Target, VRR-NUC domain-containing protein: MREREIEQKLKKETEKQRGMCFKFLSSVSGVPDRILLLPGGLVIFVELKKEGEKPRKLQEVQMRKIRELGFRVRVVDSEQGIQELMREIEDWKS

Starting antibody Fv, numbered sequentially along each chain: VH: QVQLQQSDAELVKPGASVKISCKASGYTITSSEMHWVKQKPEQGLEWIGYIILSSGETKYNEKFKGKATLTADKSSSTAYMQLNSLTSEDSAVYFCKMELARYWGQGTTLTVSS VL: DIVMTQSQKFMSTSLGNRVSVTCKASQNIGNNLAWFQQKPGQSPKTLIYSASRRHSGVPDRFTGSGSGTDFTLTINNVQSEDLAEYFCQQAILGTITFGGGTKLEIK

The two are predicted to dock like this:
């Protein structure tokens, strides 16, 4: 699955959860490129990758910093990863 | 379906070390936090720390720095917790749990006995 | 560190009654509070998240309330299967602290 297809699927599935999926643009290098906003005030940062592709070291540094502030960060590279993330969201808010 | 399977109960002597495992199956997001929690009889739960399976990133409760070491094998989706310099105060049930609280391991009972 | 205090360690009640378990945070945590239930010999199970939202499959008789520093878990129409220990948890700033727990006994 190409990154664009993964992104489109992520957005569609987030909207089914009554959430929003935005492209997140930052001047700071390595920050996750998507933000999910879900009912109940749940915020999840998502780094999209092509299938099998792993985060670069700079991205891992930024993800650690974001987690240290108490926010959730996920790396998604497959449709299965999207479905698992949606299940986590359902478990959170239901 | 997601399962967290922990290693079997351990009976060890004071001063030894032990390594407890937690294998995640049915779950492919390895960027989620795998937390470790201690529960002593008639005492509350204490958070030990977390590890990110995919990166090895860790965060510890200051109380457990030097006592616990968290590691992971991302190829087997297994988290490990090593406890050093064991004393009777380390006798407890130890749980792993995934982010968002729904997925708990079955617990591993550690008994430190002379 | 954020200290979570459950002032009652034991509570006793009868079937059908209402009980309230309290939890106090040492500083304002907004609604970042979860409640969970642990039956003897079992792993904890989530009841309430975000202070007042029931987790999937949790009966309506469990309700959570409060915000800031003072939180309450209310169990209406107590059933025999509610015999358990109840803990609050906060996870603000990426660290977790738990309340000391409240054991519910049913006469």
């Amino acid at each position: 699955m190409r990154e664009r297809e993964i992104e489109q699927k992520l957005k569609k599935e987030t909207e089914k959860q009554r959430g929003m999926c935005f492209k997140f643009l930052s001047s700071v290098s390595g920050v996750p490129d998507r933000i999910l906003l879900l009912p109940g005030g749940l915020v999840i940062f998502v780094e999209l990758k092509k299938e099998g592709e792993k985060p670069r070291k700079l991205q891992e540094v930024q993800m650690r910093k974001i987690r240290e502030l108490g926010f959730r960060v996920r790396v998604v590279d497959s449709e299965q990863g999207i479905q698992e993330l949606m299940r986590e969201i359902e478990d959170w808010k239901s | 379906q997601v399962q967290l399977q922990q290693s079997d109960a351990e009976l060890v002597k004071p001063g030894a070390s032990v390594k407890i495992s937690c294998k995640a199956s049915g779950y492919t997001i390895t960027s989620s936090e795998m937390h470790w929690v201690k529960q002593k009889p008639e005492q509350g739960l204490e958070w030990i720390g977390y590890i990110i399976l995919s990166s090895g990133e860790t965060k510890y409760n200051e109380k457990f720095k030097g006592k616990a070491t968290l590691t992971a094998d991302k190829s087997s989706s297994t988290a490990y917790m090593q406890l050093n310099s064991l004393t009777s105060e380390d006798s407890a049930v130890y749980f792993c749990k995934m982010e968002l609280a729904r997925y708990w391991g079955q617990g591993t009972t550690l008994t430190v006995s002379s | 560190d954020i200290v979570m205090t459950q002032s009652q360690k034991f509570m006793s009640t009868s079937l059908g009654n209402r009980v309230s378990v309290t939890c106090k945070a040492s500083q304002n945590i907004g609604n970042n509070l979860a409640w969970f239930q642990q039956k003897p010999g079992q792993s904890p199970k989530t009841l309430i998240y975000s202070a007042s939202r029931r987790h999937s499959g949790v009966p309506d008789r469990f309700t959570g309330s409060g915000s800031g520093t003072d939180f309450t878990l209310t169990i209406n129409n107590v059933q025999s299967e509610d015999l358990a220990e109840y803990f609050c948890q906060q996870a603000i700033l990426g660290t977790i602290t738990f309340g000391g727990g409240t054991k519910l006994e049913i006469k």

The structures and binding effects described here may be plausible, but they are computed, not measured.

Trial 1 makes the framework edit VL p.Tyr49Leu, and predicted binding is essentially unchanged. The tyrosine lies against target Trp92, Lys93 and Ser94 and hydrogen-bonds to their backbone, whereas leucine only grazes Trp92. VL Arg53 picks up a bond to that tryptophan's backbone, which may compensate. The starting design remains the running best.

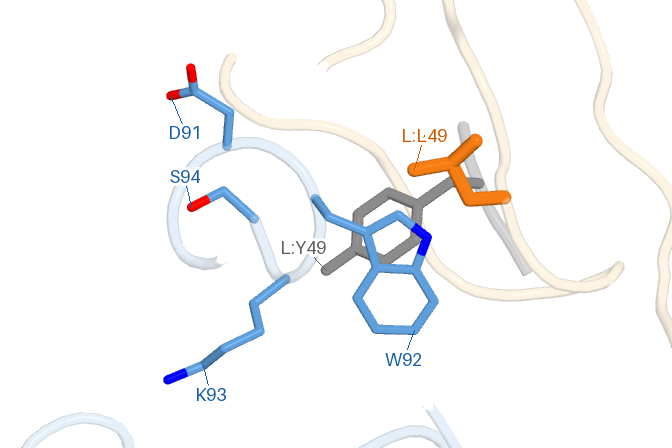
VL p.Tyr49Leu, with the old side chain gray, the new one orange, and target Asp91, Trp92, Lys93 and Ser94 blue. These views use one predicted model apiece and draw its polar contacts as dashes; only those that persist from model to model count as bonds in the text.

Trial 2, VH p.Arg102Lys in CDR-H3, performs on a par with the running best in silico and is not kept. Arginine rests against target Asp91, while lysine keeps the charge but hardly reaches it. This contact seems to contribute little.

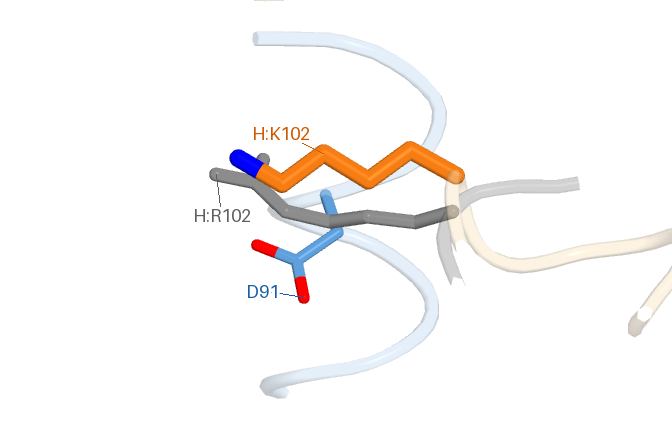
VH p.Arg102Lys beside target Asp91.

Trial 3 combines VH p.Ile29Thr/p.Thr58Tyr/p.Glu99Trp. The predicted effect is strongly negative. In the running best, VH Ile29 sits against target Gly81, Glu84 and Leu85, VH Thr58 skims target Arg64, and VH Glu99 forms a salt bridge with target Arg72. The variant cannot be placed reliably. Trading a salt bridge for a bulky ring could be costly, but no edit can be singled out.

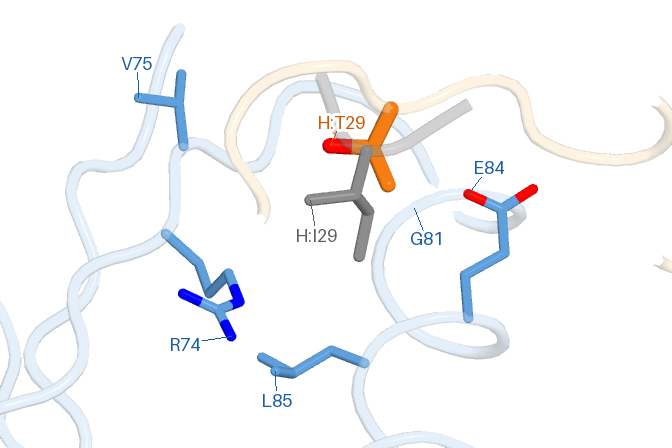
VH p.Ile29Thr near target Gly81, Glu84 and Leu85.

Trial 4 pairs VL p.His55Ala/p.Leu93Gly, with a neutral predicted effect, and neither edit is retained. In CDR-L2, histidine's contact with target Asp91 gives way to a faint one between alanine and target Ser94. In CDR-L3, leucine and glycine alike only brush target Glu68, Leu69 and Gly70. Neither original side chain appears to bear much load here.

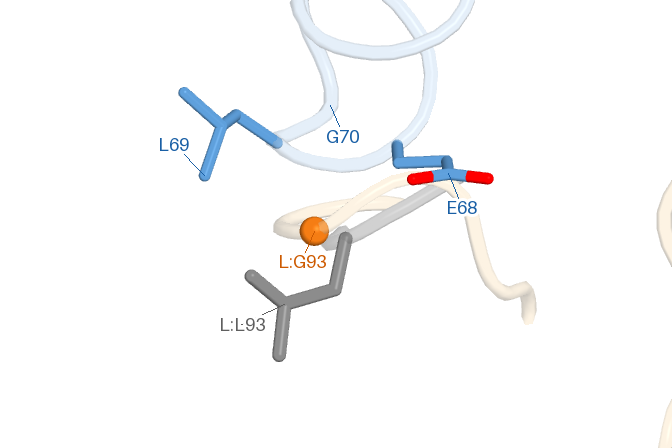
VL p.Leu93Gly opposite target Glu68, Leu69 and Gly70.

Trial 5, VH p.Thr28Tyr/p.Ser32Glu in CDR-H1, is predicted to diminish binding sharply. Beforehand, the threonine hydrogen-bonds to target Glu84 and the serine to target Arg74. Afterward, no dependable pose emerges. Larger side chains may crowd this loop, and the added acid may be repelled by target Glu88.

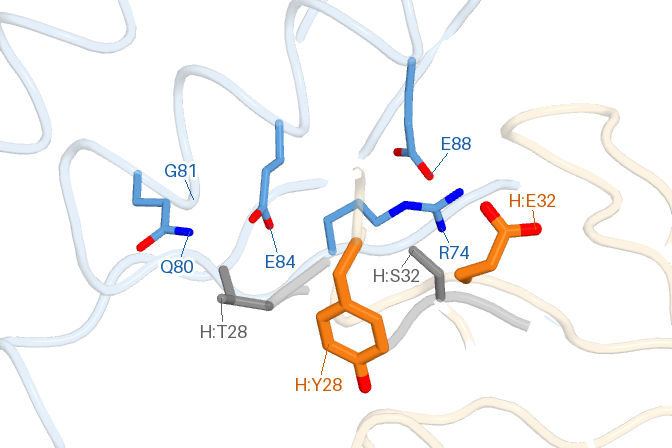
Overlay of VH p.Thr28Tyr/p.Ser32Glu near target Arg74, Glu84 and Glu88.

Trial 6 introduces VH p.Ser31Pro/p.Tyr50Asn and underperforms by a wide margin in silico. VH Ser31 nestles against the target strand at Arg74 and Val75, bonding to the Val75 backbone and, through its own backbone, to target Arg67. VH Tyr50 scarcely meets that arginine. The variant's placement is uncertain, but proline lacks both a hydroxyl and a backbone NH and could disturb this arrangement. Losing the aromatic ring may also matter.

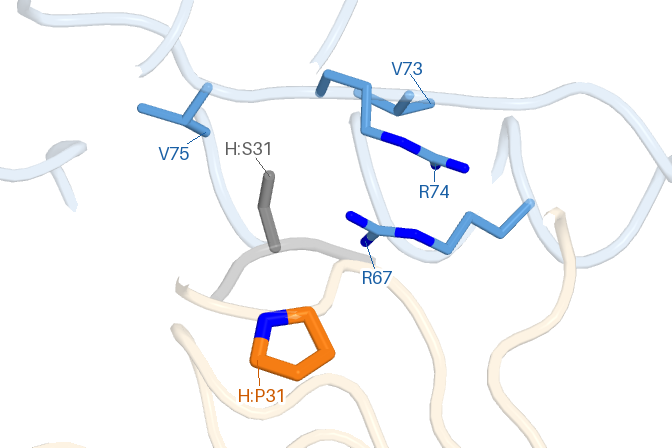
Overlay of VH p.Ser31Pro with target Arg67, Arg74 and Val75.

Trial 7, VL p.Gly94Ala in CDR-L3, is predicted to boost binding. Glycine makes only glancing contact with target Arg67 and Gly70, whereas alanine forms a backbone-to-backbone hydrogen bond with Gly70. VL Ala91 also gains a backbone bond to target Arg72, although VL Tyr49 loses its bond to target Trp92. The methyl group probably steadies a flexible loop in a shape that suits backbone pairing. This variant becomes the running best.

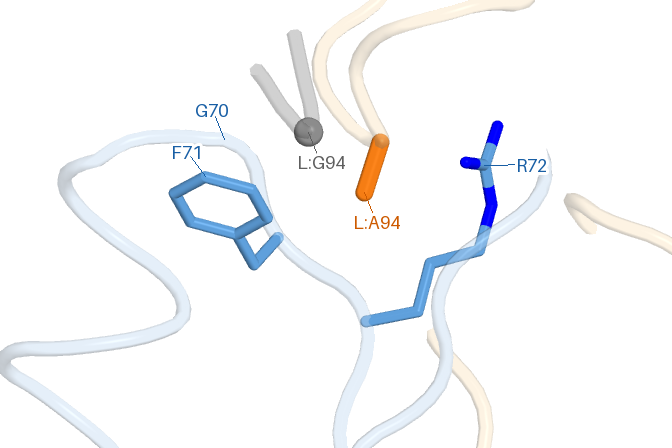
Overlay of VL p.Gly94Ala with target Gly70, Phe71 and Arg72.

Trial 8 makes VH p.Ile29Val, which leaves predicted binding about level and is not adopted. Valine keeps the packing and backbone bond with target Glu84 but gives up isoleucine's contacts with target Arg74 and Leu85. The extra carbon appears dispensable.

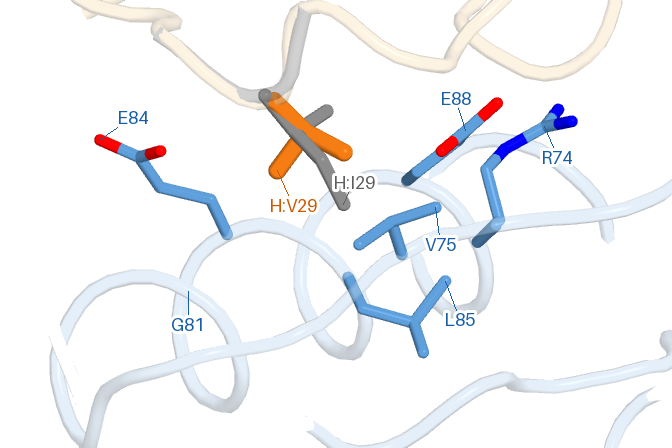
VH p.Ile29Val among target Arg74, Glu84 and Leu85.

Trial 9 applies VH p.Leu100Val/p.Ala101Gly to CDR-H3 and roughly ties in silico, so the running best stands. Leucine fits against target Arg72, Glu88 and Trp92, while valine just reaches Trp92. Glycine loses alanine's light touch on target Glu88 and Asp91. New contacts from VL Tyr49 to target Asp91 and from VL Arg53 to target Ser94 may offset these losses.

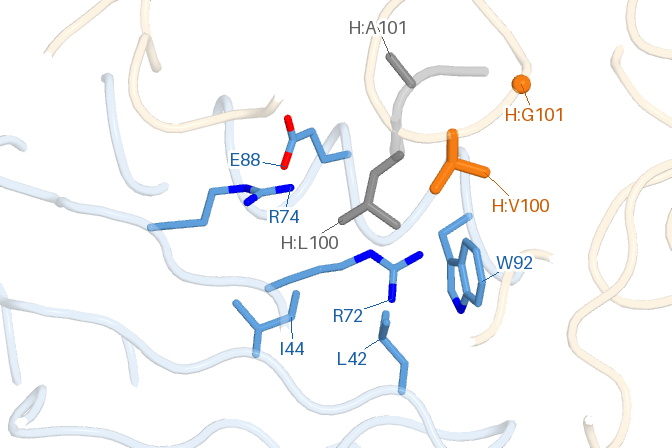
VH p.Leu100Val/p.Ala101Gly facing target Leu42, Arg72, Glu88 and Trp92.

Trial 10 combines VH p.Arg102Pro with VL p.His55Arg/p.Ala91Ser. The predicted effect is positive. VL His55 has no stable target contact in the running best, but arginine reaches the backbone of target Asp91 and Ser94. A long, cationic hydrogen-bond donor plausibly suits the exposed carbonyls where this helix ends. VH Pro102 touches the target only lightly, and VL Ser91 loses alanine's backbone bond to target Arg72 and its packing with Trp92. Meanwhile, VH Leu100 gains contact with target Leu42 and a backbone bond to Glu88. This trial alone cannot divide the credit, and all three edits carry forward.

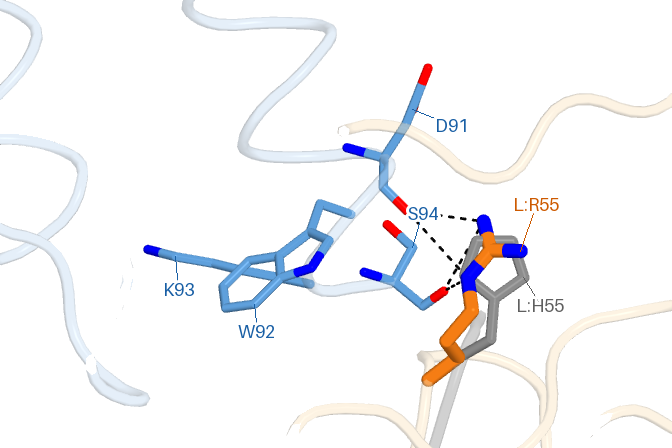
Overlay of VL p.His55Arg with target Asp91, Trp92 and Ser94.

Trial 11, VH p.Glu57Arg in CDR-H2, greatly underperforms the running best in silico. Glutamate lies against target Arg64 and forms a salt bridge with Arg67. Arginine forfeits the bridge and brings its positive charge close to target Arg64, so a charge mismatch with this basic helix is the likely cause.

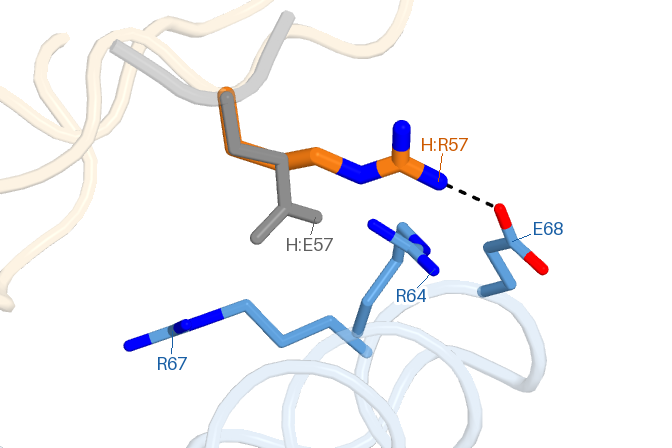
VH p.Glu57Arg beside target Arg64, Arg67 and Glu68.

Trial 12 pairs VH p.Ser31Lys/p.Ala101Phe, and the predicted effect is severely negative. The variant has no trustworthy pose. Lysine would put a long, positive side chain where serine fits beside target Arg67 and Arg74, and phenylalanine adds bulk where alanine skirts target Glu88 and Asp91. Either could be responsible.

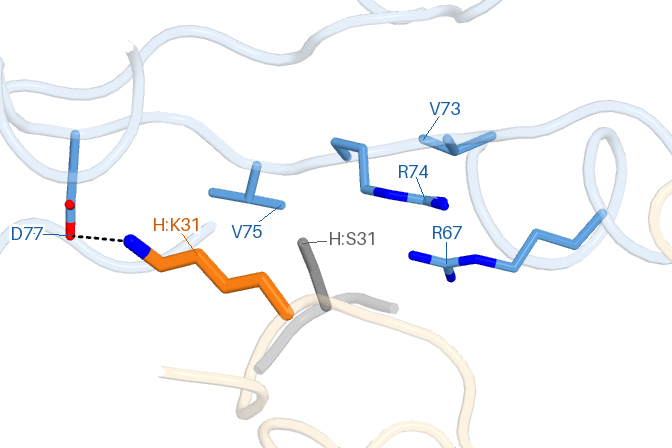
VH p.Ser31Lys near target Arg67, Arg74 and Val75.

Trial 13 makes VL p.Arg55Ala, which is predicted to diminish binding greatly. Arginine's hydrogen bonds to the backbone of target Asp91 and Ser94 disappear, leaving marginal contact with Ser94. This single edit suggests that the arginine is an important part of the trial 10 gain. Alanine's harmlessness in trial 4 is consistent, since there it replaces a histidine that makes no such bonds.

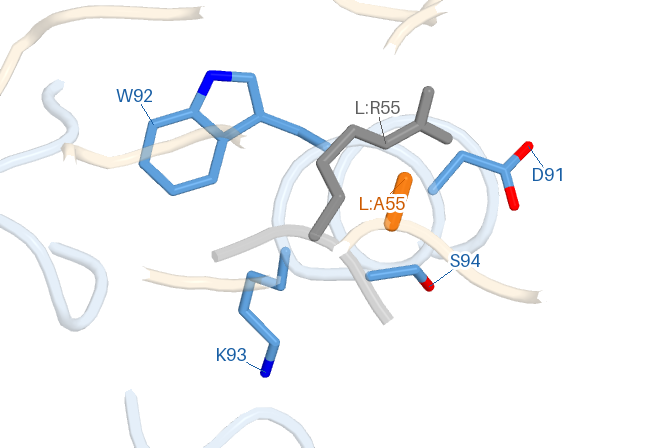
VL p.Arg55Ala opposite target Asp91, Trp92 and Ser94.

Trial 14, VH p.Tyr27Phe/p.Ser31Asn/p.Tyr103Asp, underperforms heavily in silico. In the running best, VH Tyr27 leans on target Glu84 and Glu88, VH Ser31 bonds to the backbone of target Val75, and VH Tyr103 bonds to target Asp91. The new contacts cannot be assigned with confidence, though an aspartate facing target Asp91 would invite repulsion. Replacing VH Ser31 again accompanies a large loss, but again alongside other edits.

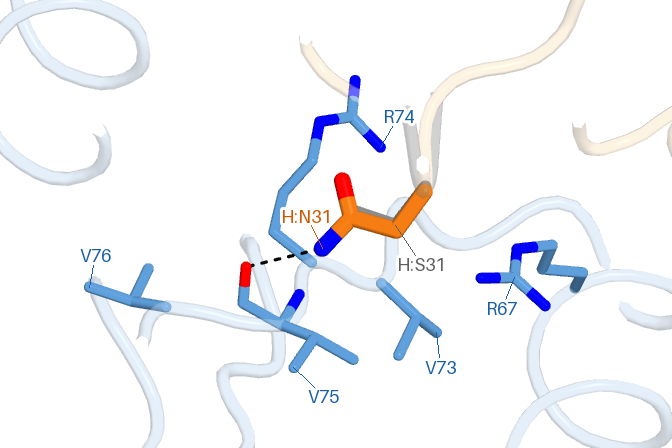
VH p.Ser31Asn with target Arg67, Arg74 and Val75.

Trial 15 repeats VH p.Ile29Val on the present running best and outperforms it in silico. Isoleucine contacts target Glu84 and Leu85, while valine contacts Glu84 and Glu88. Elsewhere, VL Arg55 adds a bond to the backbone of target Trp92. The same edit is neutral in trial 8, so its value appears to depend on the trial 10 edits, perhaps through a small shift in how the Fv sits on the helix. Valine is kept.

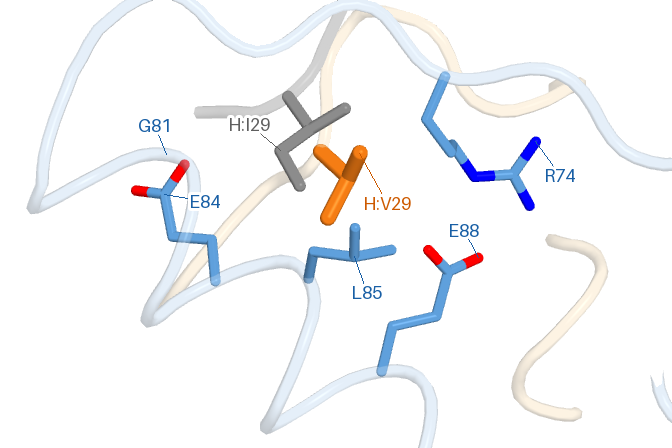
VH p.Ile29Val against target Glu84, Leu85 and Glu88.

Trial 16 introduces VL p.Tyr49Glu/p.Ser56Gln, a pair predicted to boost binding. Glutamate hydrogen-bonds to target Trp92, replacing tyrosine's packing there and its bond to the Lys93 backbone. Glutamine preserves serine's packing and backbone pairing with target Ser94. VH Glu99 and VH Leu100 settle against target Arg72, while VH Ser32 exchanges hydrogen bonds to target Arg74 and Glu88 for packing with Arg74. These mixed changes do not clearly explain the gain or assign it to one edit. Both enter the running best.

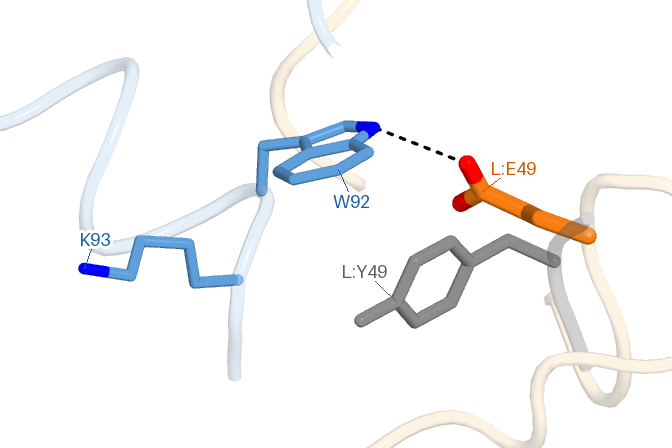
VL p.Tyr49Glu beside target Trp92 and Lys93.

Trial 17 combines VH p.Val29Phe/p.Tyr50Ile/p.Lys59Arg, with a strongly negative predicted effect. The valine sits against target Glu84 and Glu88, whereas the tyrosine and lysine only graze target Arg67 and Glu68, respectively. No reliable complex results. Phenylalanine may be too large for the space beside the helix, though the CDR-H2 edits could also contribute.

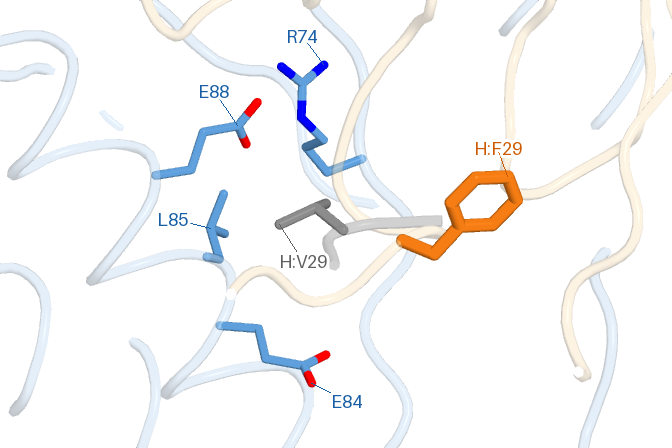
Overlay of VH p.Val29Phe near target Glu84, Leu85 and Glu88.

Trial 18, VH p.Tyr27Arg, is predicted to diminish binding steeply. Tyrosine stretches along target Glu84, Arg87, Glu88 and Asp91 and hydrogen-bonds to Asp91. Arginine retains only the contact with target Glu84. Although this helix face is mostly acidic, the ring's broad coverage seems to matter more than a complementary charge.

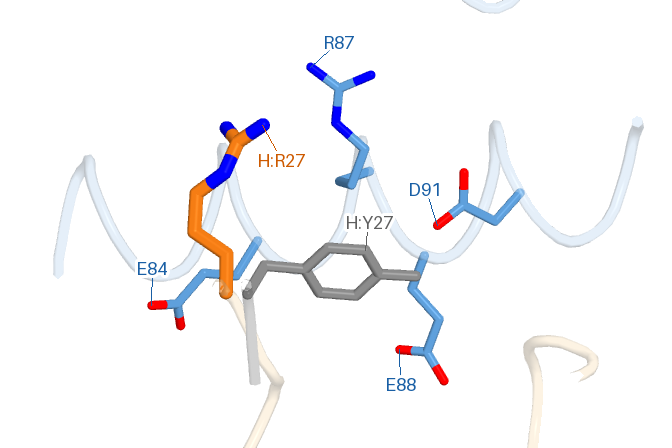
VH p.Tyr27Arg along target Glu84, Arg87, Glu88 and Asp91.

The overall best is the trial 16 design, which carries VH p.Ile29Val/p.Arg102Pro and VL p.Tyr49Glu/p.His55Arg/p.Ser56Gln/p.Ala91Ser/p.Gly94Ala. It far outperforms the starting design in silico, and its interface is modelled with confidence.

Final design: VH: QVQLQQSDAELVKPGASVKISCKASGYTVTSSEMHWVKQKPEQGLEWIGYIILSSGETKYNEKFKGKATLTADKSSSTAYMQLNSLTSEDSAVYFCKMELAPYWGQGTTLTVSS VL: DIVMTQSQKFMSTSLGNRVSVTCKASQNIGNNLAWFQQKPGQSPKTLIESASRRRQGVPDRFTGSGSGTDFTLTINNVQSEDLAEYFCQQSILATITFGGGTKLEIK

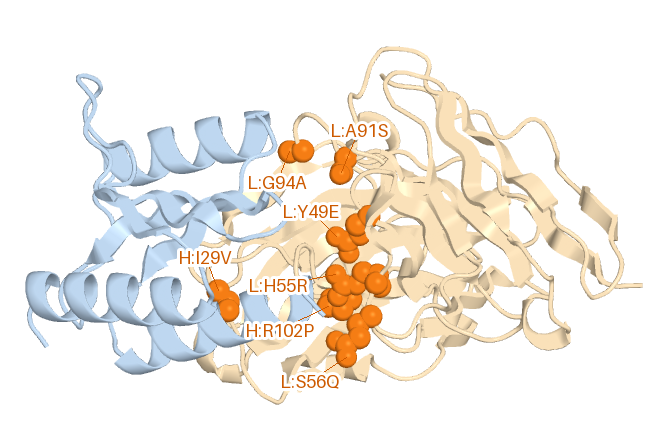
The whole final complex, with the target pale blue, the binder pale orange and the side chains that differ from the start as orange spheres.

Against this target, the predictions most clearly favor an aromatic tyrosine at VH 27 along the target's last helix, an arginine at VL 55 bonding to the backbone at that helix's end, and a glutamate at VH 57 facing target Arg64 and Arg67. Single edits also support alanine over glycine at VL 94 and, in the later background, valine over isoleucine at VH 29.

With less certainty, because the evidence comes from combined edits, they favor small serines at VH 31 and VH 32 beside the target strand, a glutamate at VH 99 for target Arg72, a tyrosine at VH 103 for target Asp91, and VL Glu49 together with VL Gln56 near the target's C-terminus. VH 100 and VH 102 appear more tolerant. The predictions argue against positive charge at VH 57, exchanging the VH 27 ring for arginine, trimming VL Arg55 to alanine and, more tentatively, crowding CDR-H1 with larger side chains.